The starting design was a 91-residue helical minibinder that lay with its first two helices against its target, a DinB-like domain-containing protein from Paenibacillus. All the structures and binding effects described here were computed by a predictive model, and none was measured in a lab.

The target: MSNKAALSYDRTAEEILKYKEFDEQRLLEPISEGKWSVKEIIGHLYYWDKFILQNHVPYMNEGSNLNAFPNHDSHNREAIEYISVFTTTGSLIDEFVLNRRILIKAISGIDSNAKFTIGSGKRQFTVDKYLKIFIDHDFHHLKQMNERLS

The starting design: SEEEKELIKAIGIALIDKSEELSVAIMRLERLLKKASEEDREKIKKEIEKLRKKLKKYADFYEEFLEMVDEGKSVITILKAVIKFLKEVAD

Predicted complex (target, then binder):
């Protein structure tokens, strides 16, 4: 796994940690009409990190076939239900940052040349190709949240 | 080229953003359904099902998009596929 990917993941965690300084009311308002709130976006990122760490990262070995990605609709619904256990956005942020740092350590140990498939798909992944998807996703959401909170 | 890479990245982000908008719309309709009158419930259920089918189409196409990028397909080839997909979901 490249240092670039680890740095990007860590930078996202550092940026999100700063959101604890904002009033809870602002973090609970949708970022715009028809969109999630900052809390919901962080929960969405957190729930994907949990899936990745538990279901994919341990199995990223040469020649492996990883379990399919979950159904997007049900995964997003579960994420929103899951974050209801966090009474404050600050406590969710703490858990996200902790889990993200664990994830960074786990992916740093993966052979960057190992190729694996996911589900019934035939696409060959390396850990860097896999992570590029989520890094781009992170940047998209960071932009949305920063524009709302600026 | 760098310009082509940025365009491909922007396409990927747009597909993800649309999928998330559909997820939010579905969640809002599900909350509305819990409070809906019997008269309105069937209409809301039909709209939810329509959006779920659309969300699945976006998710499936996003996988195809990633395969095209990984295979090194030209920007023109990818754009033609995206345009074809967008026409199909508009119908």
């Amino acid at each position: 796994m490249s240092n670039k990917a680890a740095l990007s993941y860590d930078r996202t965690a550092e940026e999100i940690l700063k959101y604890k300084e904002f009033d809870e009311q602002r973090l609970l308002e949708p970022i715009s009409e028809g969109k999630w709130s900052v809390k919901e976006i962080i929960g969405h990122l957190y729930y994907w990190d949990k899936f990745i760490l538990q279901n994919h990262v341990p199995y990223m070995n040469e020649g492996s076939n990883l379990n399919a990605f979950p159904n997007h609709d049900s995964h997003n619904r579960e994420a929103i239900e899951y974050i209801s256990v966090f009474t404050t956005t600050g406590s969710l942020i703490d858990e996200f940052v902790l889990n993200r740092r664990i994830l960074i350590k786990a992916i740093s140990g993966i052979d960057s040349n190992a190729k694996f498939t996911i589900g019934s798909g035939k696409r060959q992944f390396t850990v860097d190709k896999y992570l590029k998807i989520f890094i781009d996703h992170d940047f998209h959401h960071l932009k949305q949240m920063n524009e709302r909170l600026s | 080229s760098e310009e082509e890479k940025e365009l491909i990245k922007a396409i990927g982000i747009a597909l993800i953003d649309k999928s998330e908008e559909l997820s939010v719309a579905i969640m809002r309709l599900e909350r509305l359904l819990k409070k809906a009158s019997e008269e309105d419930r069937e209409k809301i259920k039909k709209e939810i099902e329509k959006l779920r089918k659309k969300l699945k189409k976006y998710a499936d196409f996003y996988e195809e998009f990633l395969e095209m990028v990984d295979e090194g397909k030209s920007v023109i080839t990818i754009l033609k596929a995206v345009i074809k997909f967008l026409k199909e979901v508009a119908d």

Helix 1 made most of the contacts. Near its middle, binder E20 rested against target W36 and hydrogen-bonded to target H44, H137 and H141, while binder D17 and E21 formed salt bridges with target K35. Farther along, binder M27 touched target I80. On helix 2, binder L55, A59 and L66 met target D73, H72 and I133, respectively, and binder D70 paired with target K129.

Each mutant carried one or more swaps in the binder, chosen by a script. It was built on, and compared with, the best design up to that point, called the parent sequence.

The first mutant, D17E/D70W, likely disfavored complex formation, according to the prediction. Binder D17 had paired with target K35 and hydrogen-bonded to target H140 and Q144. The mutant lengthened that acid and replaced D70, the partner of target K129, with a bulky, uncharged ring. It could not be placed reliably on the target, so its new contacts were unknown and neither swap could be singled out.

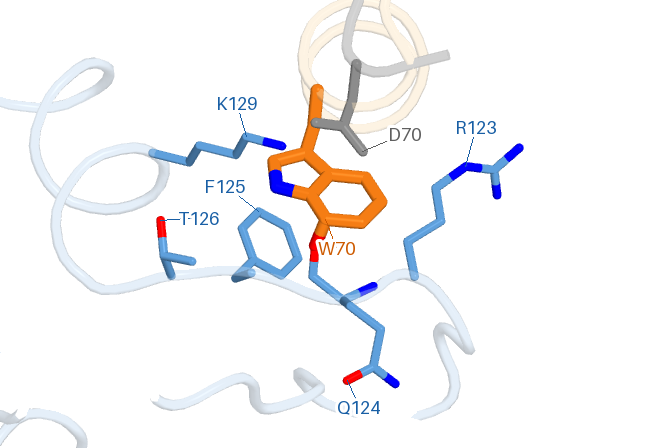
D70W near target R123, Q124 and K129, with the old side chain in gray, the new one in orange and target residues in blue. These views use one predicted model apiece and draw its polar contacts as dashes; the text counts only contacts that most of the models share.

With E21D, the predicted association of the binder with the target seemed to improve. Aspartate keeps glutamate's charge on a side chain one carbon shorter, and both leaned on target K35 and formed a salt bridge with it. Elsewhere, binder L66 lost touch with target I133. The contacts did not explain the gain, though a shorter acid may give up less freedom when it pairs. D21 entered the parent sequence.

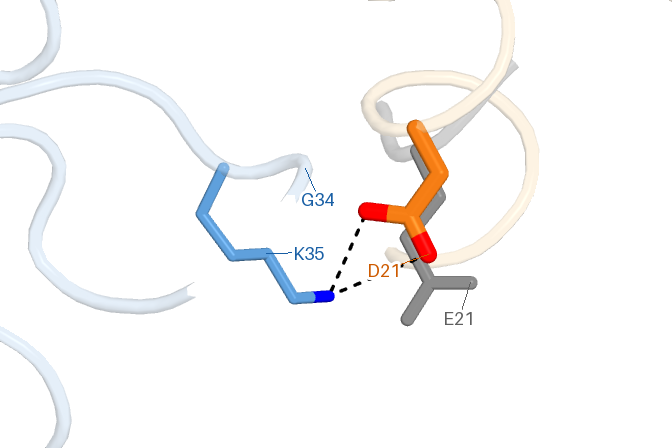
E21D beside target G34 and K35.

D21N was expected to weaken binding. Asparagine is about the size of aspartate but neutral, and the salt bridge and packing with target K35 gave way to a hydrogen bond. Binder R52 also stopped resting on target D73. The comparison suggested that the lysine was better matched by a charged partner than by a merely polar one, and D21 stayed.

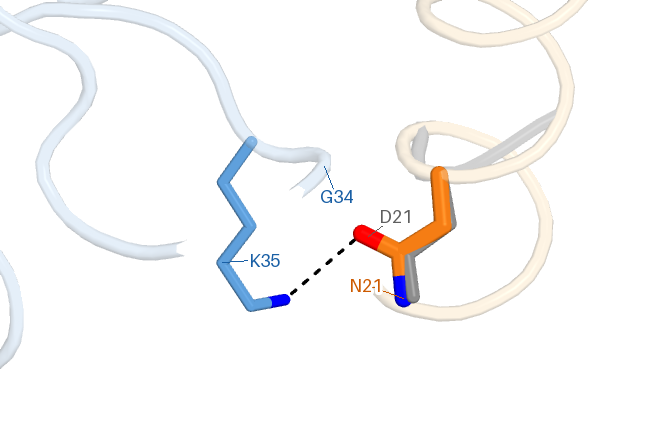
D21N beside target G34 and K35.

L7F/D21E likely disfavored formation of the modelled complex. Binder position 7, early in helix 1, had no lasting contact with the target as either leucine or phenylalanine. The restored glutamate still paired with target K35, while binder A59 lost its contact with target H72. The result fit the earlier preference for aspartate at 21, although L7F may have contributed.

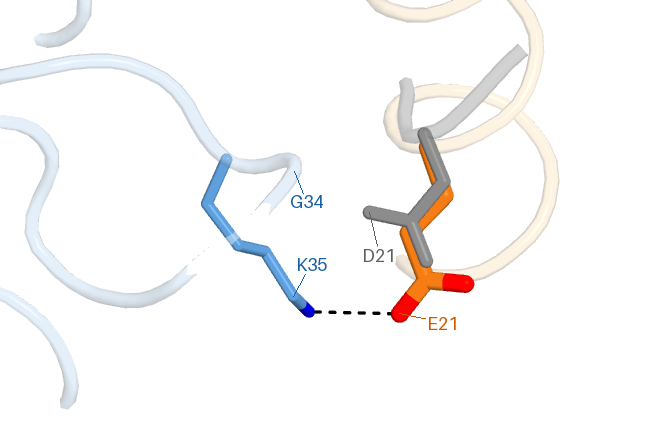
D21E beside target G34 and K35.

With S19A/M27I/R28K, all on helix 1, the computed association seemed to improve. Binder M27 had lain against target W36 and I80, and the branched isoleucine kept only I80. Binder R28 had formed a salt bridge with target E33, whereas lysine just grazed target G34. Position 19 had no stable contact before or after. These sparser contacts offered no explanation, though alanine's taste for helices might have helped. All three swaps were carried forward.

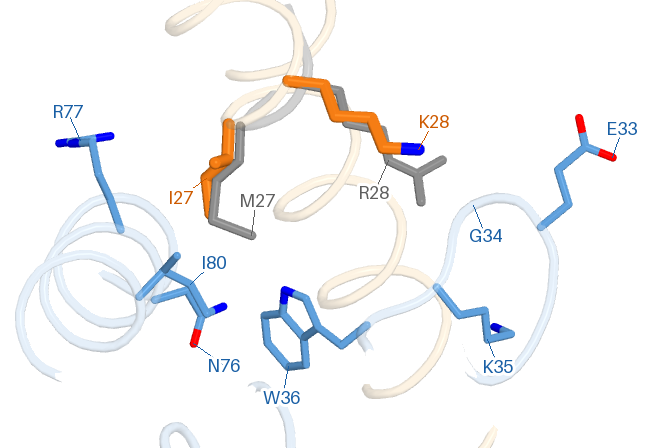
M27I and R28K with target E33, G34, W36 and I80.

L55S/E63F was expected to improve binding. On helix 2, binder L55 had pressed a greasy side chain against the charged target D73, and serine instead hydrogen-bonded to both D73 and its neighbor H72. Binder E63 had lacked a regular partner, while phenylalanine settled against target F69. Binder S23 also gained a hydrogen bond to target D73. Each swap plausibly suited its surroundings, polar with polar and aromatic with aromatic, but neither was tested alone. Both joined the parent sequence.

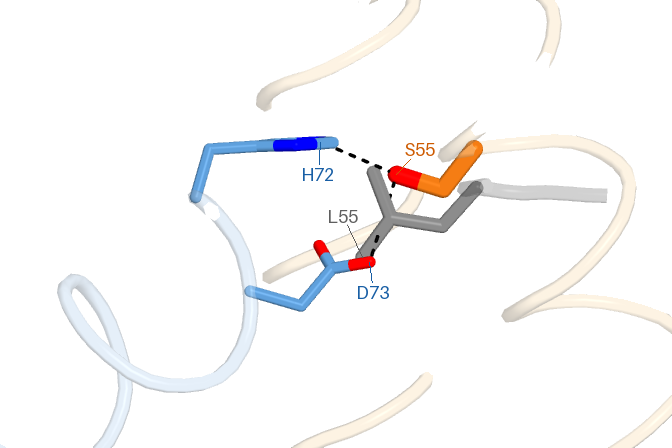
L55S with target H72 and D73.

E20D/K43A/I83A likely left complex formation unaffected in the model. The shorter acid at binder position 20 stayed against target W36, but its hydrogen bonds moved from target H44, H137 and H141 to target H72 and N76. Binder I16 and D21 picked up packing with target H72 and K35, respectively, perhaps in compensation. Binder positions 43 and 83, on helices 2 and 3, made no consistent target contact either way. The parent sequence was kept.

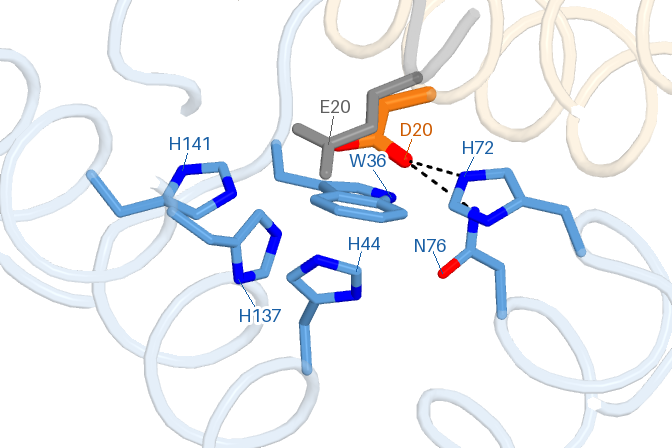
E20D among target W36, H44, H72, N76, H137 and H141.

With K18E/D21E/S37K, the predicted association seemed to deteriorate. Binder position 18 on helix 1 and position 37 in a loop had no settled target partners in either form, and the salt bridge from position 21 to target K35 survived. The contacts gave no reason for the decline. Glutamate at 21 had again accompanied a poorer result, but the other swaps changed charges and could have mattered too.

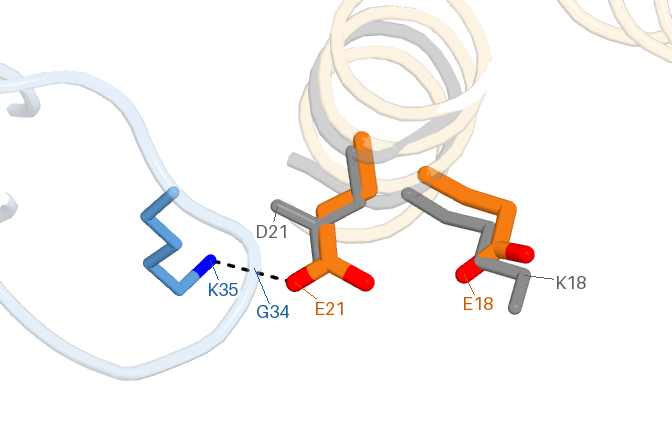
D21E and K18E with target G34 and K35.

E20D on its own was expected to leave binding as it was. Aspartate again traded target H44, H137 and H141 for hydrogen bonds to target H72 and N76. Binder I16 and A19 came to rest on target H72, and binder D21 on target K35. This pocket apparently had a way to accommodate either acid. With nothing gained, the parent sequence retained E20.

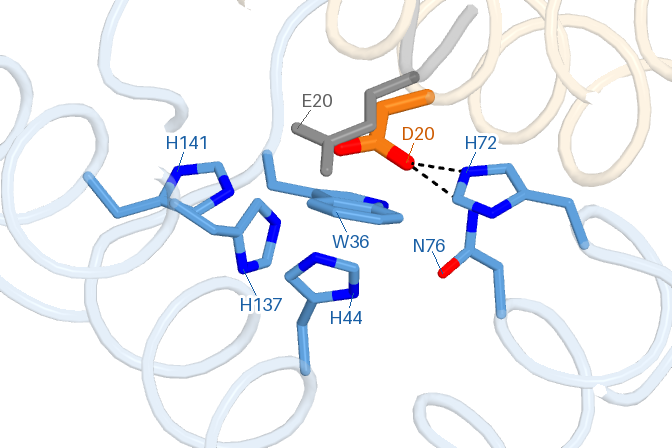
E20D with target W36, H44, H72, N76, H137 and H141.

E20R likely disfavored complex formation, and by a large predicted margin. Where glutamate had fitted between target W36 and the histidines, arginine brought a longer side chain of opposite charge, and no trustworthy bound arrangement emerged. Its size, its charge or its inability to accept hydrogen bonds could each have been responsible.

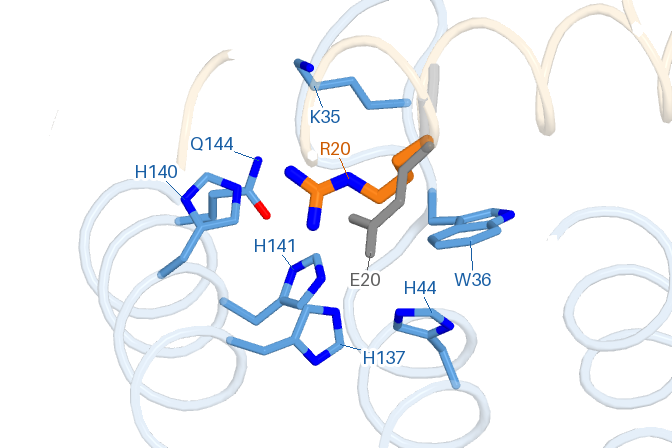
E20R, laid onto the parent sequence's pose, with target W36, H44, H137 and H141.

With A59I, the modelled association seemed to improve. Alanine on binder helix 2 had already touched target H72, and isoleucine kept that contact with more nonpolar surface, probably covering the ring more fully. Binder S23 gained a hydrogen bond to the same histidine, and binder I26 reached target D73. In exchange, binder D17 lost its hydrogen bond to target Q144 and binder V24 came away from target K35. I59 became part of the parent sequence.

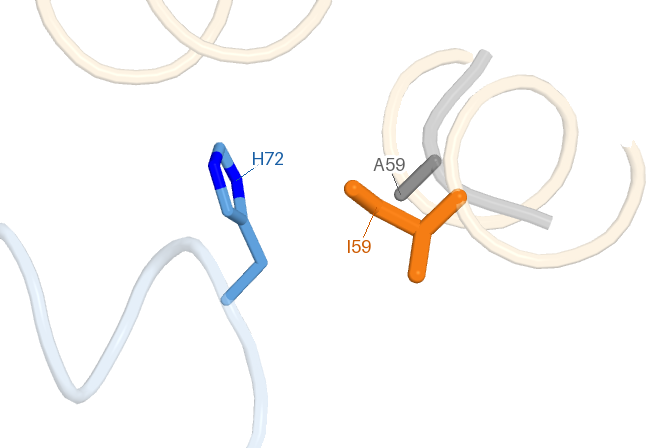
A59I beside target H72.

I27Y was expected to leave binding about the same. In this parent sequence, binder I27 lay against target R77. The larger tyrosine spanned target R77 and I80, while binder D21 lost its packing with target K35. There was evidently room for a ring here but no clear reward for it, so isoleucine remained.

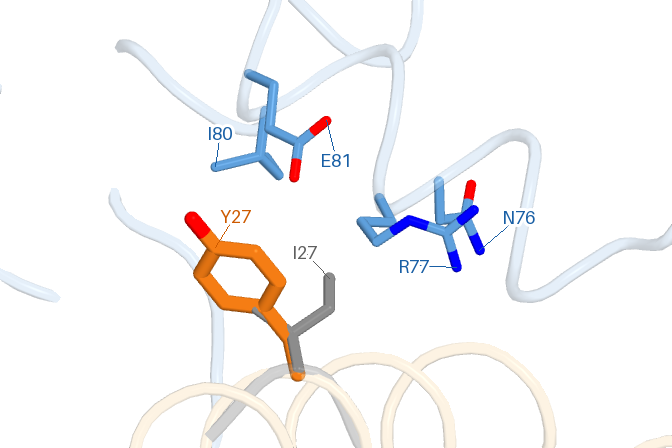
I27Y with target N76, R77, I80 and E81.

D17E likely made little difference to computed complex formation. The longer acid kept the salt bridge to target K35 and still leaned on target H140, though it no longer hydrogen-bonded to that histidine. Binder A19 gained a contact with target H72. The swap was not kept, but its mildness pointed to D70W as the more probable problem in the first mutant, with the caveat that the parent sequence had since changed.

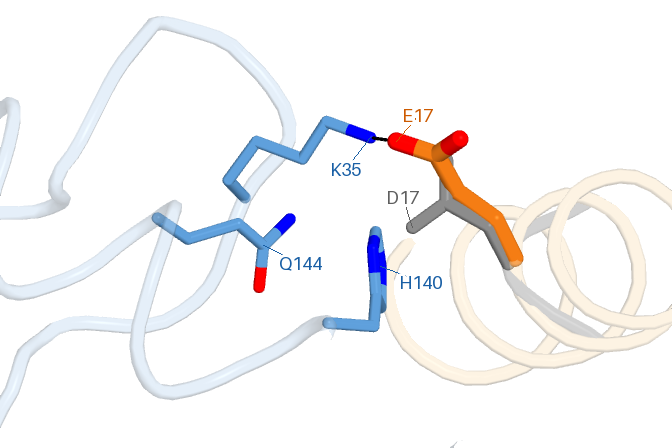
D17E with target K35, H140 and Q144.

With R52K, the predicted association seemed to hold. Binder R52, on helix 2, had sat close to the like charge of target R77, whereas lysine only brushed target D73. Any repulsion that this relieved was presumably minor, and the parent sequence kept its arginine.

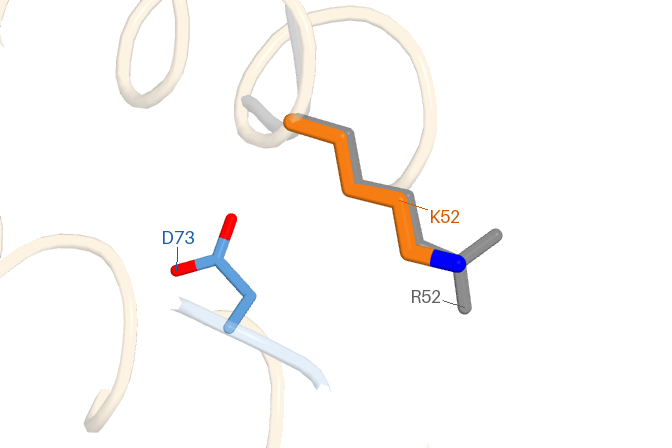
R52K near target D73.

E20H/D21W/Y62L was expected to weaken binding severely. It removed the acid facing the target histidines and an acid paired with target K35, along with a helix 2 tyrosine that had rested on target I133. The model found no dependable placement for this mutant. Losing both negative charges was a plausible cause, given the earlier single swaps, but the damage could not be apportioned.

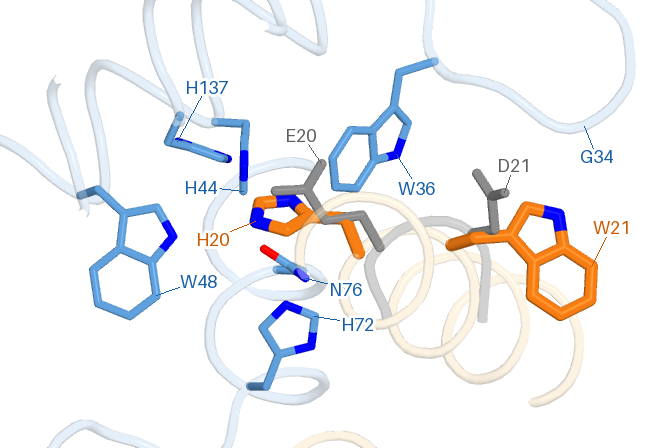
E20H and D21W, laid onto the parent sequence's pose, with target G34, W36, H44, H72 and H137.

E20Q likely disfavored complex formation in the prediction. Glutamine has glutamate's reach without its charge. It kept hydrogen bonds to target H44 and H141, but lost the bond to target H137 and the packing against target W36 and H44. Binder E67 and D70 also stopped leaning on target R123. Since the shorter acid had been tolerated, charge appeared to matter more here than exact length.

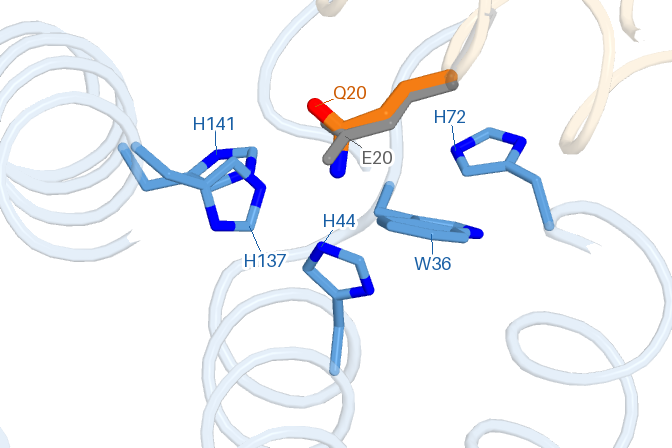
E20Q among target W36, H44, H72, H137 and H141.

With I16L/E20K, the computed association seemed to deteriorate sharply. Binder I16 had only skimmed target H137, and leucine made no persistent contact. Lysine at 20 still lay against target W36 and hydrogen-bonded to the same histidines as glutamate had, although binder S23 lost its bond to target H72. Such similar contacts hardly accounted for so large a drop. The reversed charge was the natural suspect after E20R, though I16L could not be excluded.

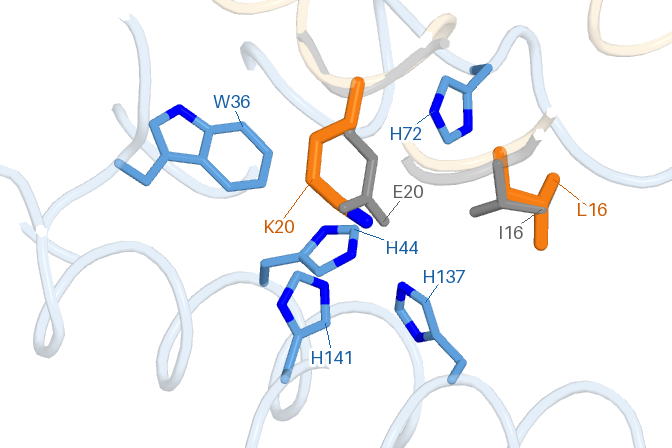
E20K and I16L with target W36, H44, H72, H137 and H141.

K28Q was expected to leave binding essentially unchanged. Binder K28 had made only glancing contact with target G34, and glutamine found no regular partner. Binder D21 and D70 lost packing with target K35 and R123, respectively, at no evident cost. Position 28 appeared to be peripheral, and the swap was not adopted.

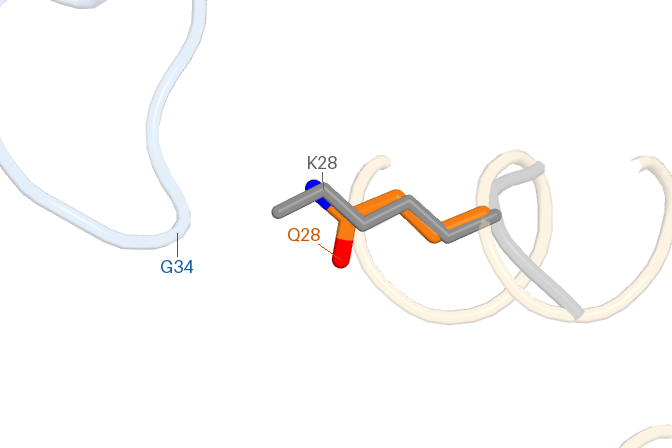
K28Q near target G34.

The best design overall therefore carried S19A/E21D/M27I/R28K/L55S/A59I/E63F. It was predicted to bind far better than the starting design, and its interface was modelled with confidence.

The final design: SEEEKELIKAIGIALIDKAEDLSVAIIKLERLLKKASEEDREKIKKEIEKLRKKSKKYIDFYFEFLEMVDEGKSVITILKAVIKFLKEVAD

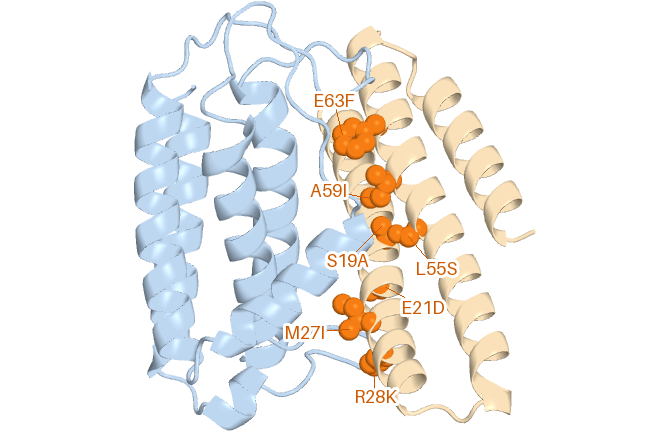
The whole final complex, with the target in pale blue, the binder in pale orange and the side chains that differ from the start as orange spheres.

Above all, the predictions favored an acid at binder position 20, facing target W36 and the cluster of H44, H137 and H141. Glutamate reached those histidines, and aspartate did about as well through other partners. They also favored acids around target K35, with aspartate preferred at binder position 21 and either acid acceptable at 17.

Around target H72 and D73, the favored design mixed small hydrogen-bonding side chains, binder S23 and S55, with a branched hydrophobic one, binder I59. It also set binder F63 against target F69, though S55 and F63 were supported only as a pair. Binder Y62 and L66 covered target I133, and salt bridges ran from binder E30 to target R77 and from binder D70 to target R123 and K129, although none of these binder positions was tested alone. Binder positions 27, 28 and 52 tolerated the single swaps tried there.

The predictions argued most strongly against a positive charge at binder position 20. They also argued against neutral amides at 20 or 21 and, less certainly, against tryptophan in place of the acids at 21 or 70.